Substitutions in a minibinder against a Bacillaceae 2'-5' RNA ligase family protein

The target was a 2'-5' RNA ligase family protein from Bacillaceae.

Target sequence: MKYAVELFFDEKTEGYVKSIWEGLKDKGITSKMADIQEIRPHITLAVYHAGIPIEQYIGTFKNAVDKLSSFQVKFESISVFPPSGDFPTSVVFAPPTMTTQLFNIHQHFYKDLHEYISYANGLYLPESWTPHCTYAIGLDDDAVIKTLNYCHGRFEPKDCTITEIGVVEIRMEDQPPSSKTIFSKQLT

Starting binder sequence: MKEYSSIEEALEEAVREYLRDWRENGRPPVKYYPYNEDSDDSKDSNKYDFVIEADPNGRLVIRFRR

This is the structural model for those sequences.
């Protein structure tokens, strides 16, 4: 079990990514994203160890995001995290353009939540962060190819609005696994 | 010079070659699709719907024409 902070999209973009997840399942390519209970399309800002004092964290989080407004991100490509020693399977994702605005939002977030840094997963820290919206996880080589074939024909470069930020409880050990938003703020 | 019966066949070959190169070398070649035609066709912005390449970090990227 872990916690995450996630950016969520406007309804059109959320519907689009969900249609990719369901389409991959319907084609028998992969069901892993579609089968995670309550998961929403997102860009992850931070991941925290289960030991974080979550009620206290949410209090600080509310203050940190109080002045955050909605903003645009743009997707112009599809990419792959290839297998590595820590991640033996591939991930297919869309990276947003790293604008100065996106970089600053992420960096300021960690500055405001600095007291919790000892619980933070290092891959999401400002110096390591590769922002992404996930289309598929846990892929062997054949599944990567099939996923890219499915996605490339349906992809057009698009501007998307980030309309919500939330704290998410992730239970991949459950059957079925779940990713439940436990607190969120609508952005204006 | 390779010929493909479909765009999907070309994509499959490019991706398989990328994943093999990644596993064997950790730093794969830069360009996978369109296959290595060494002409600069940047003046024809509509010639290719997309390209498949490795970025500077060696990650596979499918980039779409505007």
């Amino acid at each position: 079990m872990k916690y995450a902070v996630e950016l969520f999209f406007d309804e059109k973009t959320e519907g689009y990514v969900k249609s990719i997840w369901e389409g991959l399942k319907d084609k028998g390519i992969t069901s892993k994203m579609a089968d995670i209970q309550e998961i929403r399309p997102h860009i992850t800002l931070a991941v925290y160890h289960a030991g974080i004092p979550i009620e206290q964290y949410i209090g600080t989080f509310k203050n940190a995001v109080d002045k955050l407004s909605s903003f645009q991100v743009k997707f112009e490509s599809i990419s792959v995290f290839p297998p590595s020693g820590d991640f033996p399977t591939s991930v297919v994702f869309a990276p947003p353009t790293m604008t100065t605005q996106l970089f600053n939002i992420h960096q300021h977030f960690y500055k405001d939540l600095h007291e919790y840094i000892s619980y933070a997963n290092g891959l999401y820290l400002p110096e390591s962060w590769t922002p992404h919206c996930t289309y598929a996880i846990g892929l062997d080589d054949d599944a990567v190819i099939k996923t890219l074939n499915y996605c490339h024909g349906r992809f057009e470069p698009k501007d998307c609005t980030i309309t919500e930020i939330g704290v998410v409880e992730i239970r991949m050990e459950d059957q079925p696994p779940s990713s439940k938003t436990i607190f969120s703020k609508q952005l204006t | 010079m390779k010929e493909y019966s479909s765009i999907e066949e070309a994509l499959e070959e490019a991706v398989r070659e990328y994943l093999r190169d990644w596993r064997e070398n950790g730093r794969p070649p830069v360009k996978y699709y369109p296959y290595n035609e060494d002409s600069d066709d940047s003046k024809d912005s509509n010639k290719y719907d997309f390209v498949i390449e490795a970025d500077p970090n060696g990650r596979l990227v499918i980039r779409f024409r505007r």

All structures and binding changes described here are computed predictions, and none was observed experimentally.

Versus the starting design, the R16M variant was probably the weaker binder. Arg16, on the binder's first helix, had formed a salt bridge with target Asp142 and lain against Ile145. The variant had no reliable modelled pose, but methionine offers a nonpolar chain without the charge, so losing the salt bridge was the likely cost.

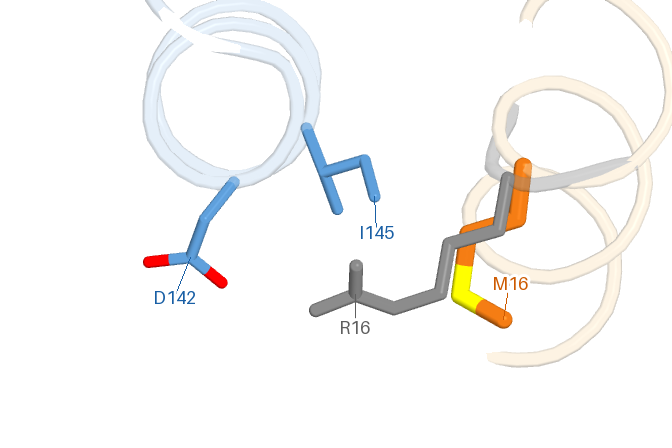
R16M near target Asp142 and Ile145, with the old side chain gray, the new one orange and target residues blue. These views use one predicted model apiece and draw its polar contacts as dashes; some don't hold up in repeat predictions, and the text doesn't count them.

Predicted affinity for the E8Q/V15A/L19V variant went down sharply. Along the same helix, Glu8 had touched target Asn149, Val15 had met Ile145 and Leu148, and Leu19 had reached Asp141 and Val144. Shortening two nonpolar side chains may have hollowed out this contact, though the new pose was uncertain and no single substitution could be blamed.

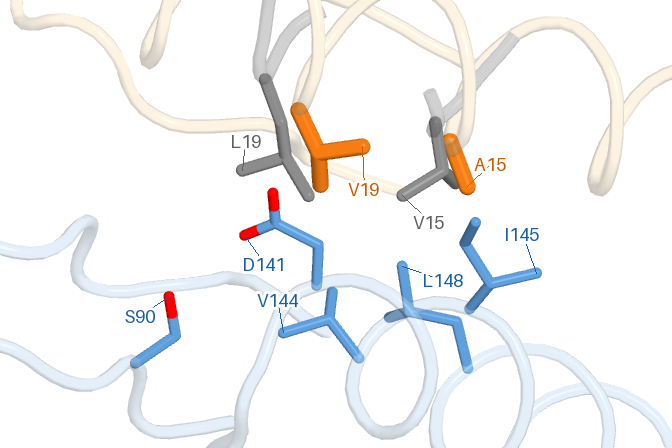
L19V and V15A with target Ser90, Asp141, Val144, Ile145 and Leu148.

With F64I, modelled binding went down. Phe64, on the binder's third strand, had nestled among target Ser77, Ile78, His152, Phe155 and Pro157. The variant could not be placed reliably, but isoleucine probably covered this broad patch less well than a flat aromatic ring.

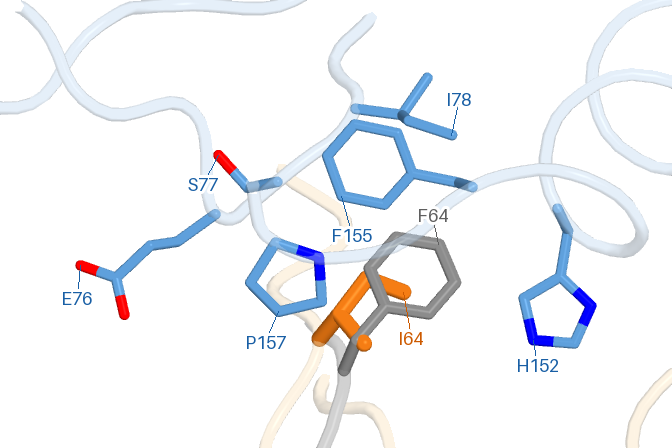
F64I with target Glu76, Ser77, Ile78, His152, Phe155 and Pro157.

The binder bearing I62T was predicted to underperform the starting design. Ile62, also on the third strand, had made a backbone hydrogen bond with target Ile78 and rested its side chain on Leu148. No dependable pose emerged. Threonine can make the same backbone bond, so its smaller, more polar side chain was the likelier problem.

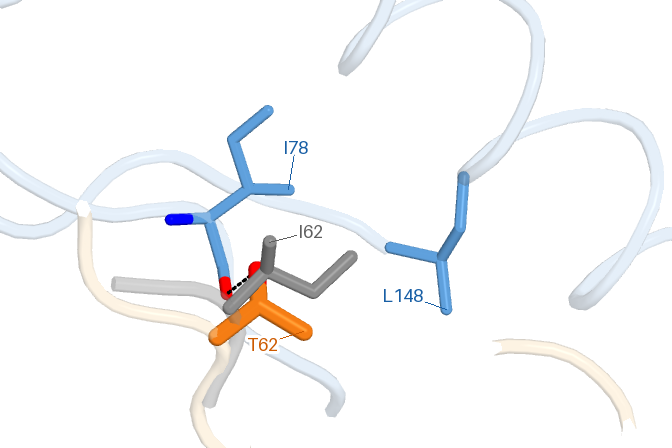
I62T with target Ile78 and Leu148.

Versus the starting design, still the best so far, the R16N variant was probably the weaker binder. Its contacts were unresolved, but short, neutral asparagine cannot form a salt bridge with target Asp142 and has little nonpolar surface to offer Ile145.

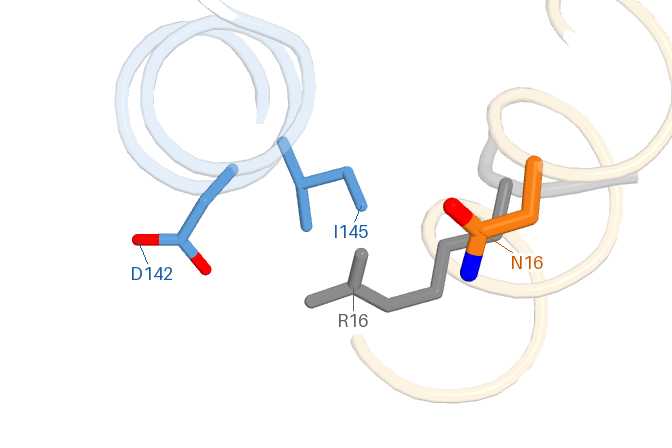
R16N with target Asp142 and Ile145.

Predicted affinity for the R23Q variant went down. Arg23, further along the first helix, had formed a salt bridge with target Asp141. The new pose was uncertain, but the loss suggested that a neutral amide was a poor stand-in for a positive charge.

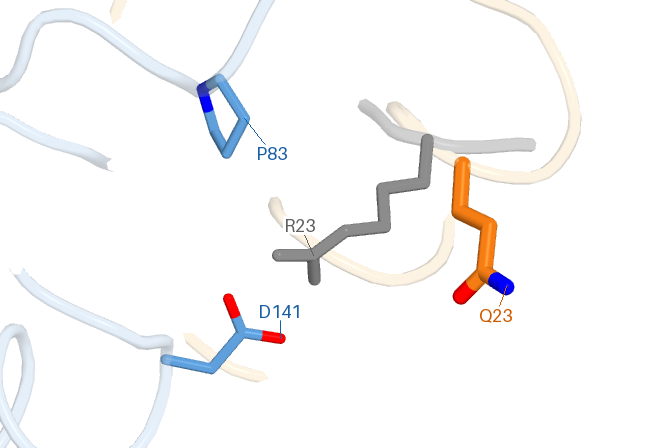
R23Q with target Pro83 and Asp141.

With I7Y, computed binding fell. Ile7, early in the binder's first helix, had only grazed target His152. That faint contact did not explain the result, and the variant gave no trustworthy pose.

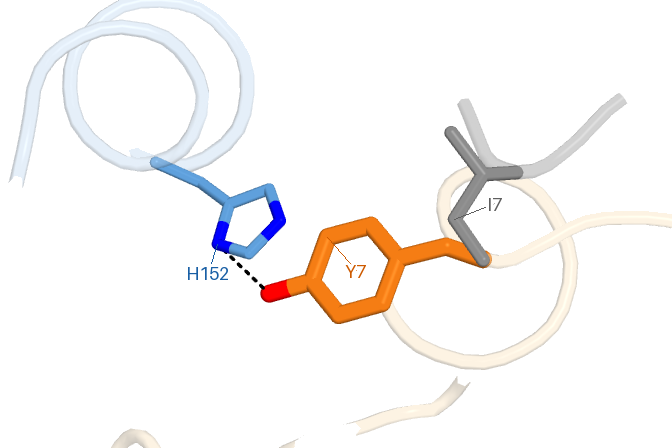
I7Y beside target His152.

The binder bearing R16Y was predicted to underperform the best design so far, and its placement was unclear. Tyrosine, like methionine and asparagine, lacks a positive charge. Similar results from such different side chains pointed to the salt bridge with target Asp142 as the feature that mattered.

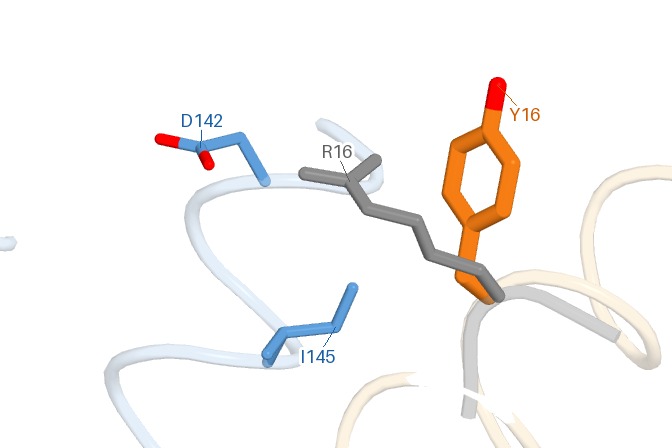
R16Y with target Asp142 and Ile145.

Versus the best design so far, the L60R variant was probably a much weaker binder. Leu60, on the third strand, had hydrogen-bonded through its backbone to target Ser79 and Val80, with its side chain against Val80. No reliable pose was found. A long, charged side chain on this nonpolar surface may have disturbed both the packing and the strand pairing.

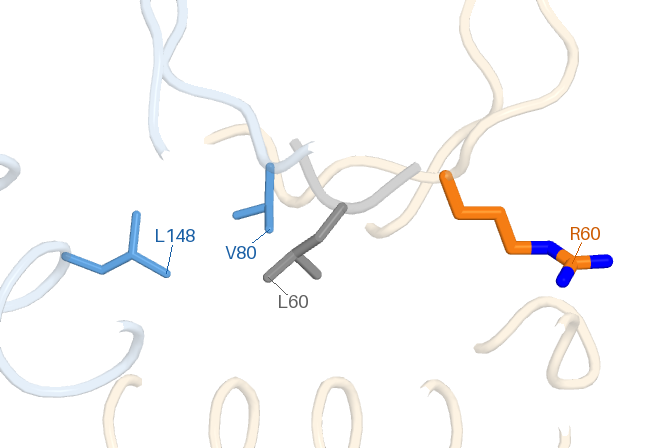
L60R laid onto the earlier design's pose, with target Val80 and Leu148.

Predicted affinity for the L11Y variant went down. Leu11, on the first helix, had sat against target Leu148, Asn149 and His152. The new contacts could not be established, but tyrosine may have been too bulky for the space between the two helices.

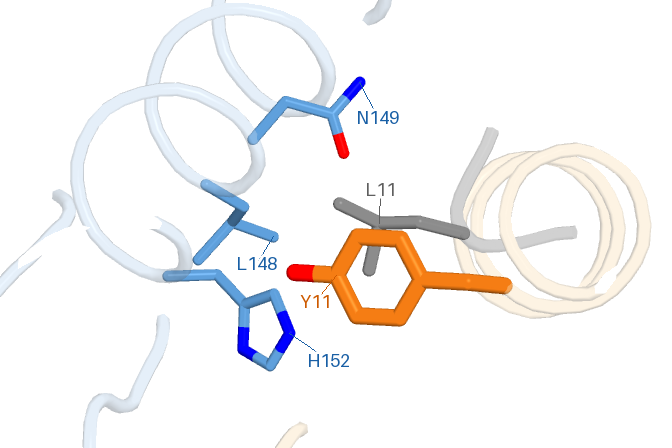
L11Y with target Leu148, Asn149 and His152.

With I7K/E8R/L60F, modelled binding went down. The substitutions put positive charges at the binder positions beside target His152 and Asn149, and a ring in place of the leucine that had met Val80. With the pose in doubt, the effects of charge and bulk could not be separated.

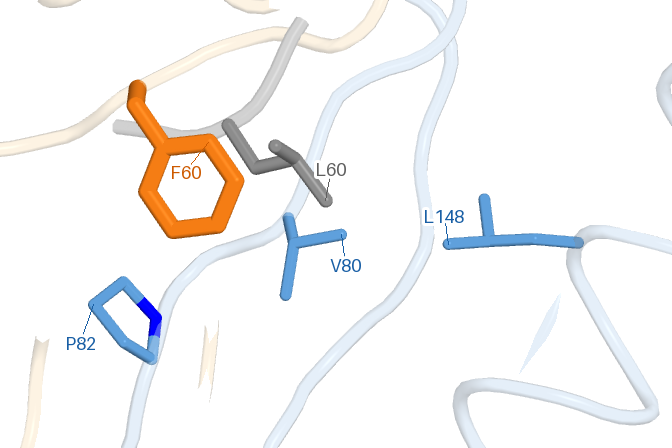
L60F laid onto the earlier design's pose, with target Val80, Pro82 and Leu148.

The binder bearing Y18L/W22Y/V61Y was predicted to underperform the best design so far. Tyr18 and Trp22 on the first helix had both leaned on target Pro82, and Trp22 had donated a hydrogen bond to the Pro83 backbone. Val61 on the third strand had only brushed target Ser77, Ile78 and Ser79. Aromatic rings pack well against proline, so reducing that cover may have hurt, but the pose was uncertain and Tyr61 could also have been responsible.

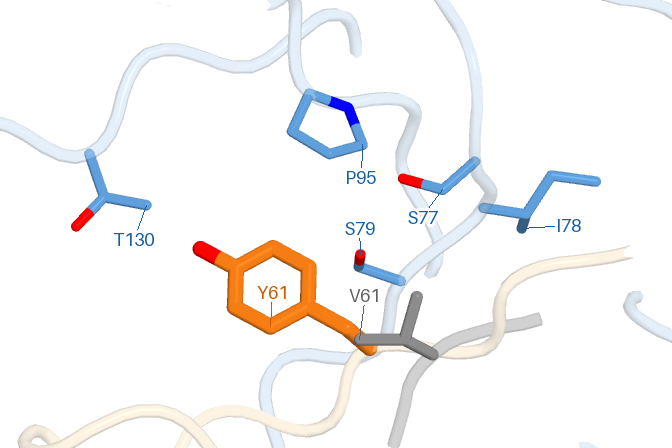
V61Y with target Ser77, Ile78, Ser79, Pro95 and Thr130.

Versus the best design so far, the L11I variant was probably the stronger binder. Ile11 kept leucine's contacts with target Leu148 and His152 but gave up Asn149. Further along the helix, binder Val15 gained a contact with target Val144, and Leu19 gained one with Pro82. Isoleucine branches closer to the backbone, which may have let the helix settle more snugly. L11I was carried forward.

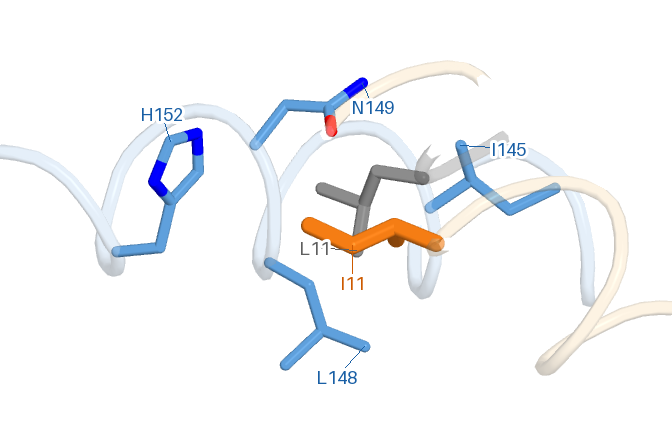
L11I with target Ile145, Leu148, Asn149 and His152.

Predicted affinity for the R23E variant, made on the L11I design, went down sharply. The salt bridge with target Asp141 disappeared, and Glu23 made no consistent contact with the target. Removing the charge with glutamine had been costly in the predictions, and reversing it probably added repulsion from the aspartate.

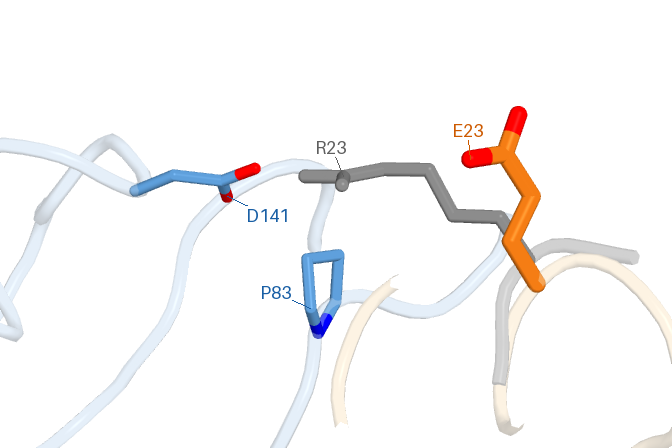
R23E with target Pro83 and Asp141.

With I7T, computed binding fell relative to the L11I design. Ile7 had rested on target His152 in that design and Thr7 did too, but a hydrogen bond from neighboring binder Glu8 to His152 was lost. The smaller, more polar side chain may have supported this end of the helix less well.

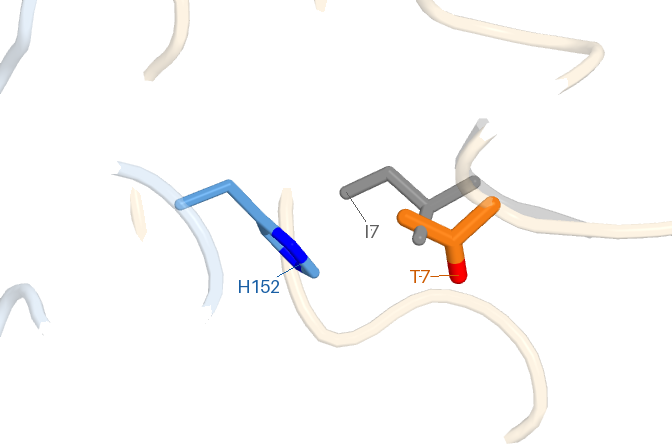
I7T beside target His152.

The binder bearing I11T/Y18W/Y35V was predicted to outperform the L11I design. Thr11 stayed on target Leu148 and exchanged His152 for Ile145. Trp18 kept tyrosine's contact with target Pro82 and also reached Val80, while position 35, on the binder's first strand, had no lasting target contact before or after. Binder Leu19 shifted from Pro82 to Pro83, and the hydrogen bonds from Glu8 to His152 and from Trp22 to Pro83 were lost. Wider nonpolar cover from tryptophan may have outweighed those losses, but none of these substitutions was tested alone. All three were kept.

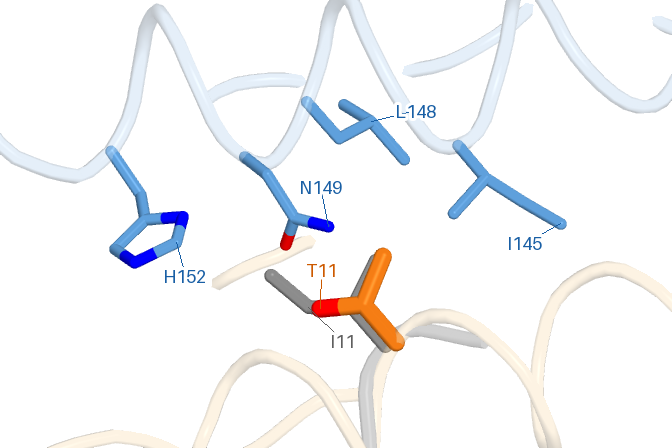
I11T with target Ile145, Leu148, Asn149 and His152.

This variant was the best design overall, differing from the start by L11T/Y18W/Y35V. It was predicted to bind far better than the starting design, and its interface was modelled with confidence.

Final binder sequence: MKEYSSIEEATEEAVREWLRDWRENGRPPVKYYPVNEDSDDSKDSNKYDFVIEADPNGRLVIRFRR

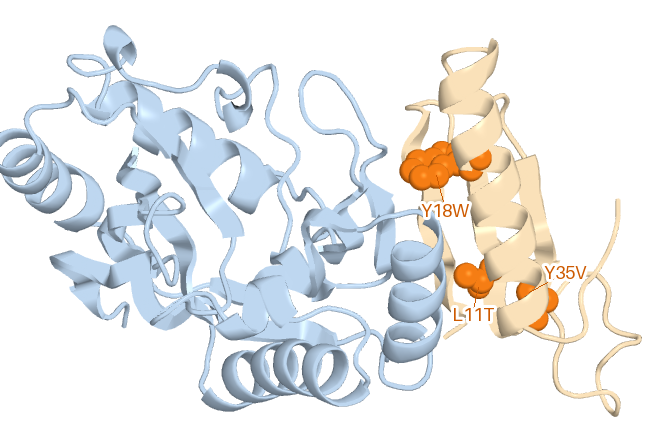
The whole final complex, with the target pale blue, the binder pale orange and side chains that differ from the start as orange spheres.

The predictions favored a binder that laid a helix along the target surface from Asp141 to His152 and paired a strand with target Ile78 to Val80. On the helix, they favored arginine at positions 16 and 23, opposite target Asp142 and Asp141, and nonpolar Val15 and Leu19 near Val144, Ile145 and Pro83, although those two were only changed within a group. Position 11 suited a compact, beta-branched side chain against target Leu148: isoleucine, or threonine alongside Trp18 and Val35. Isoleucine did better than tyrosine or threonine at position 7, and the best design covered target Pro82 with tryptophans at 18 and 22. On the strand, the predictions favored Leu60 against target Val80, Ile62 against Leu148, and the ring of Phe64 among Ile78, His152, Phe155 and Pro157. They argued against removing either arginine's charge, placing a bulky ring at 11, or putting polar side chains or smaller ones at the strand's packing positions, and most strongly against glutamate at 23 or arginine at 60.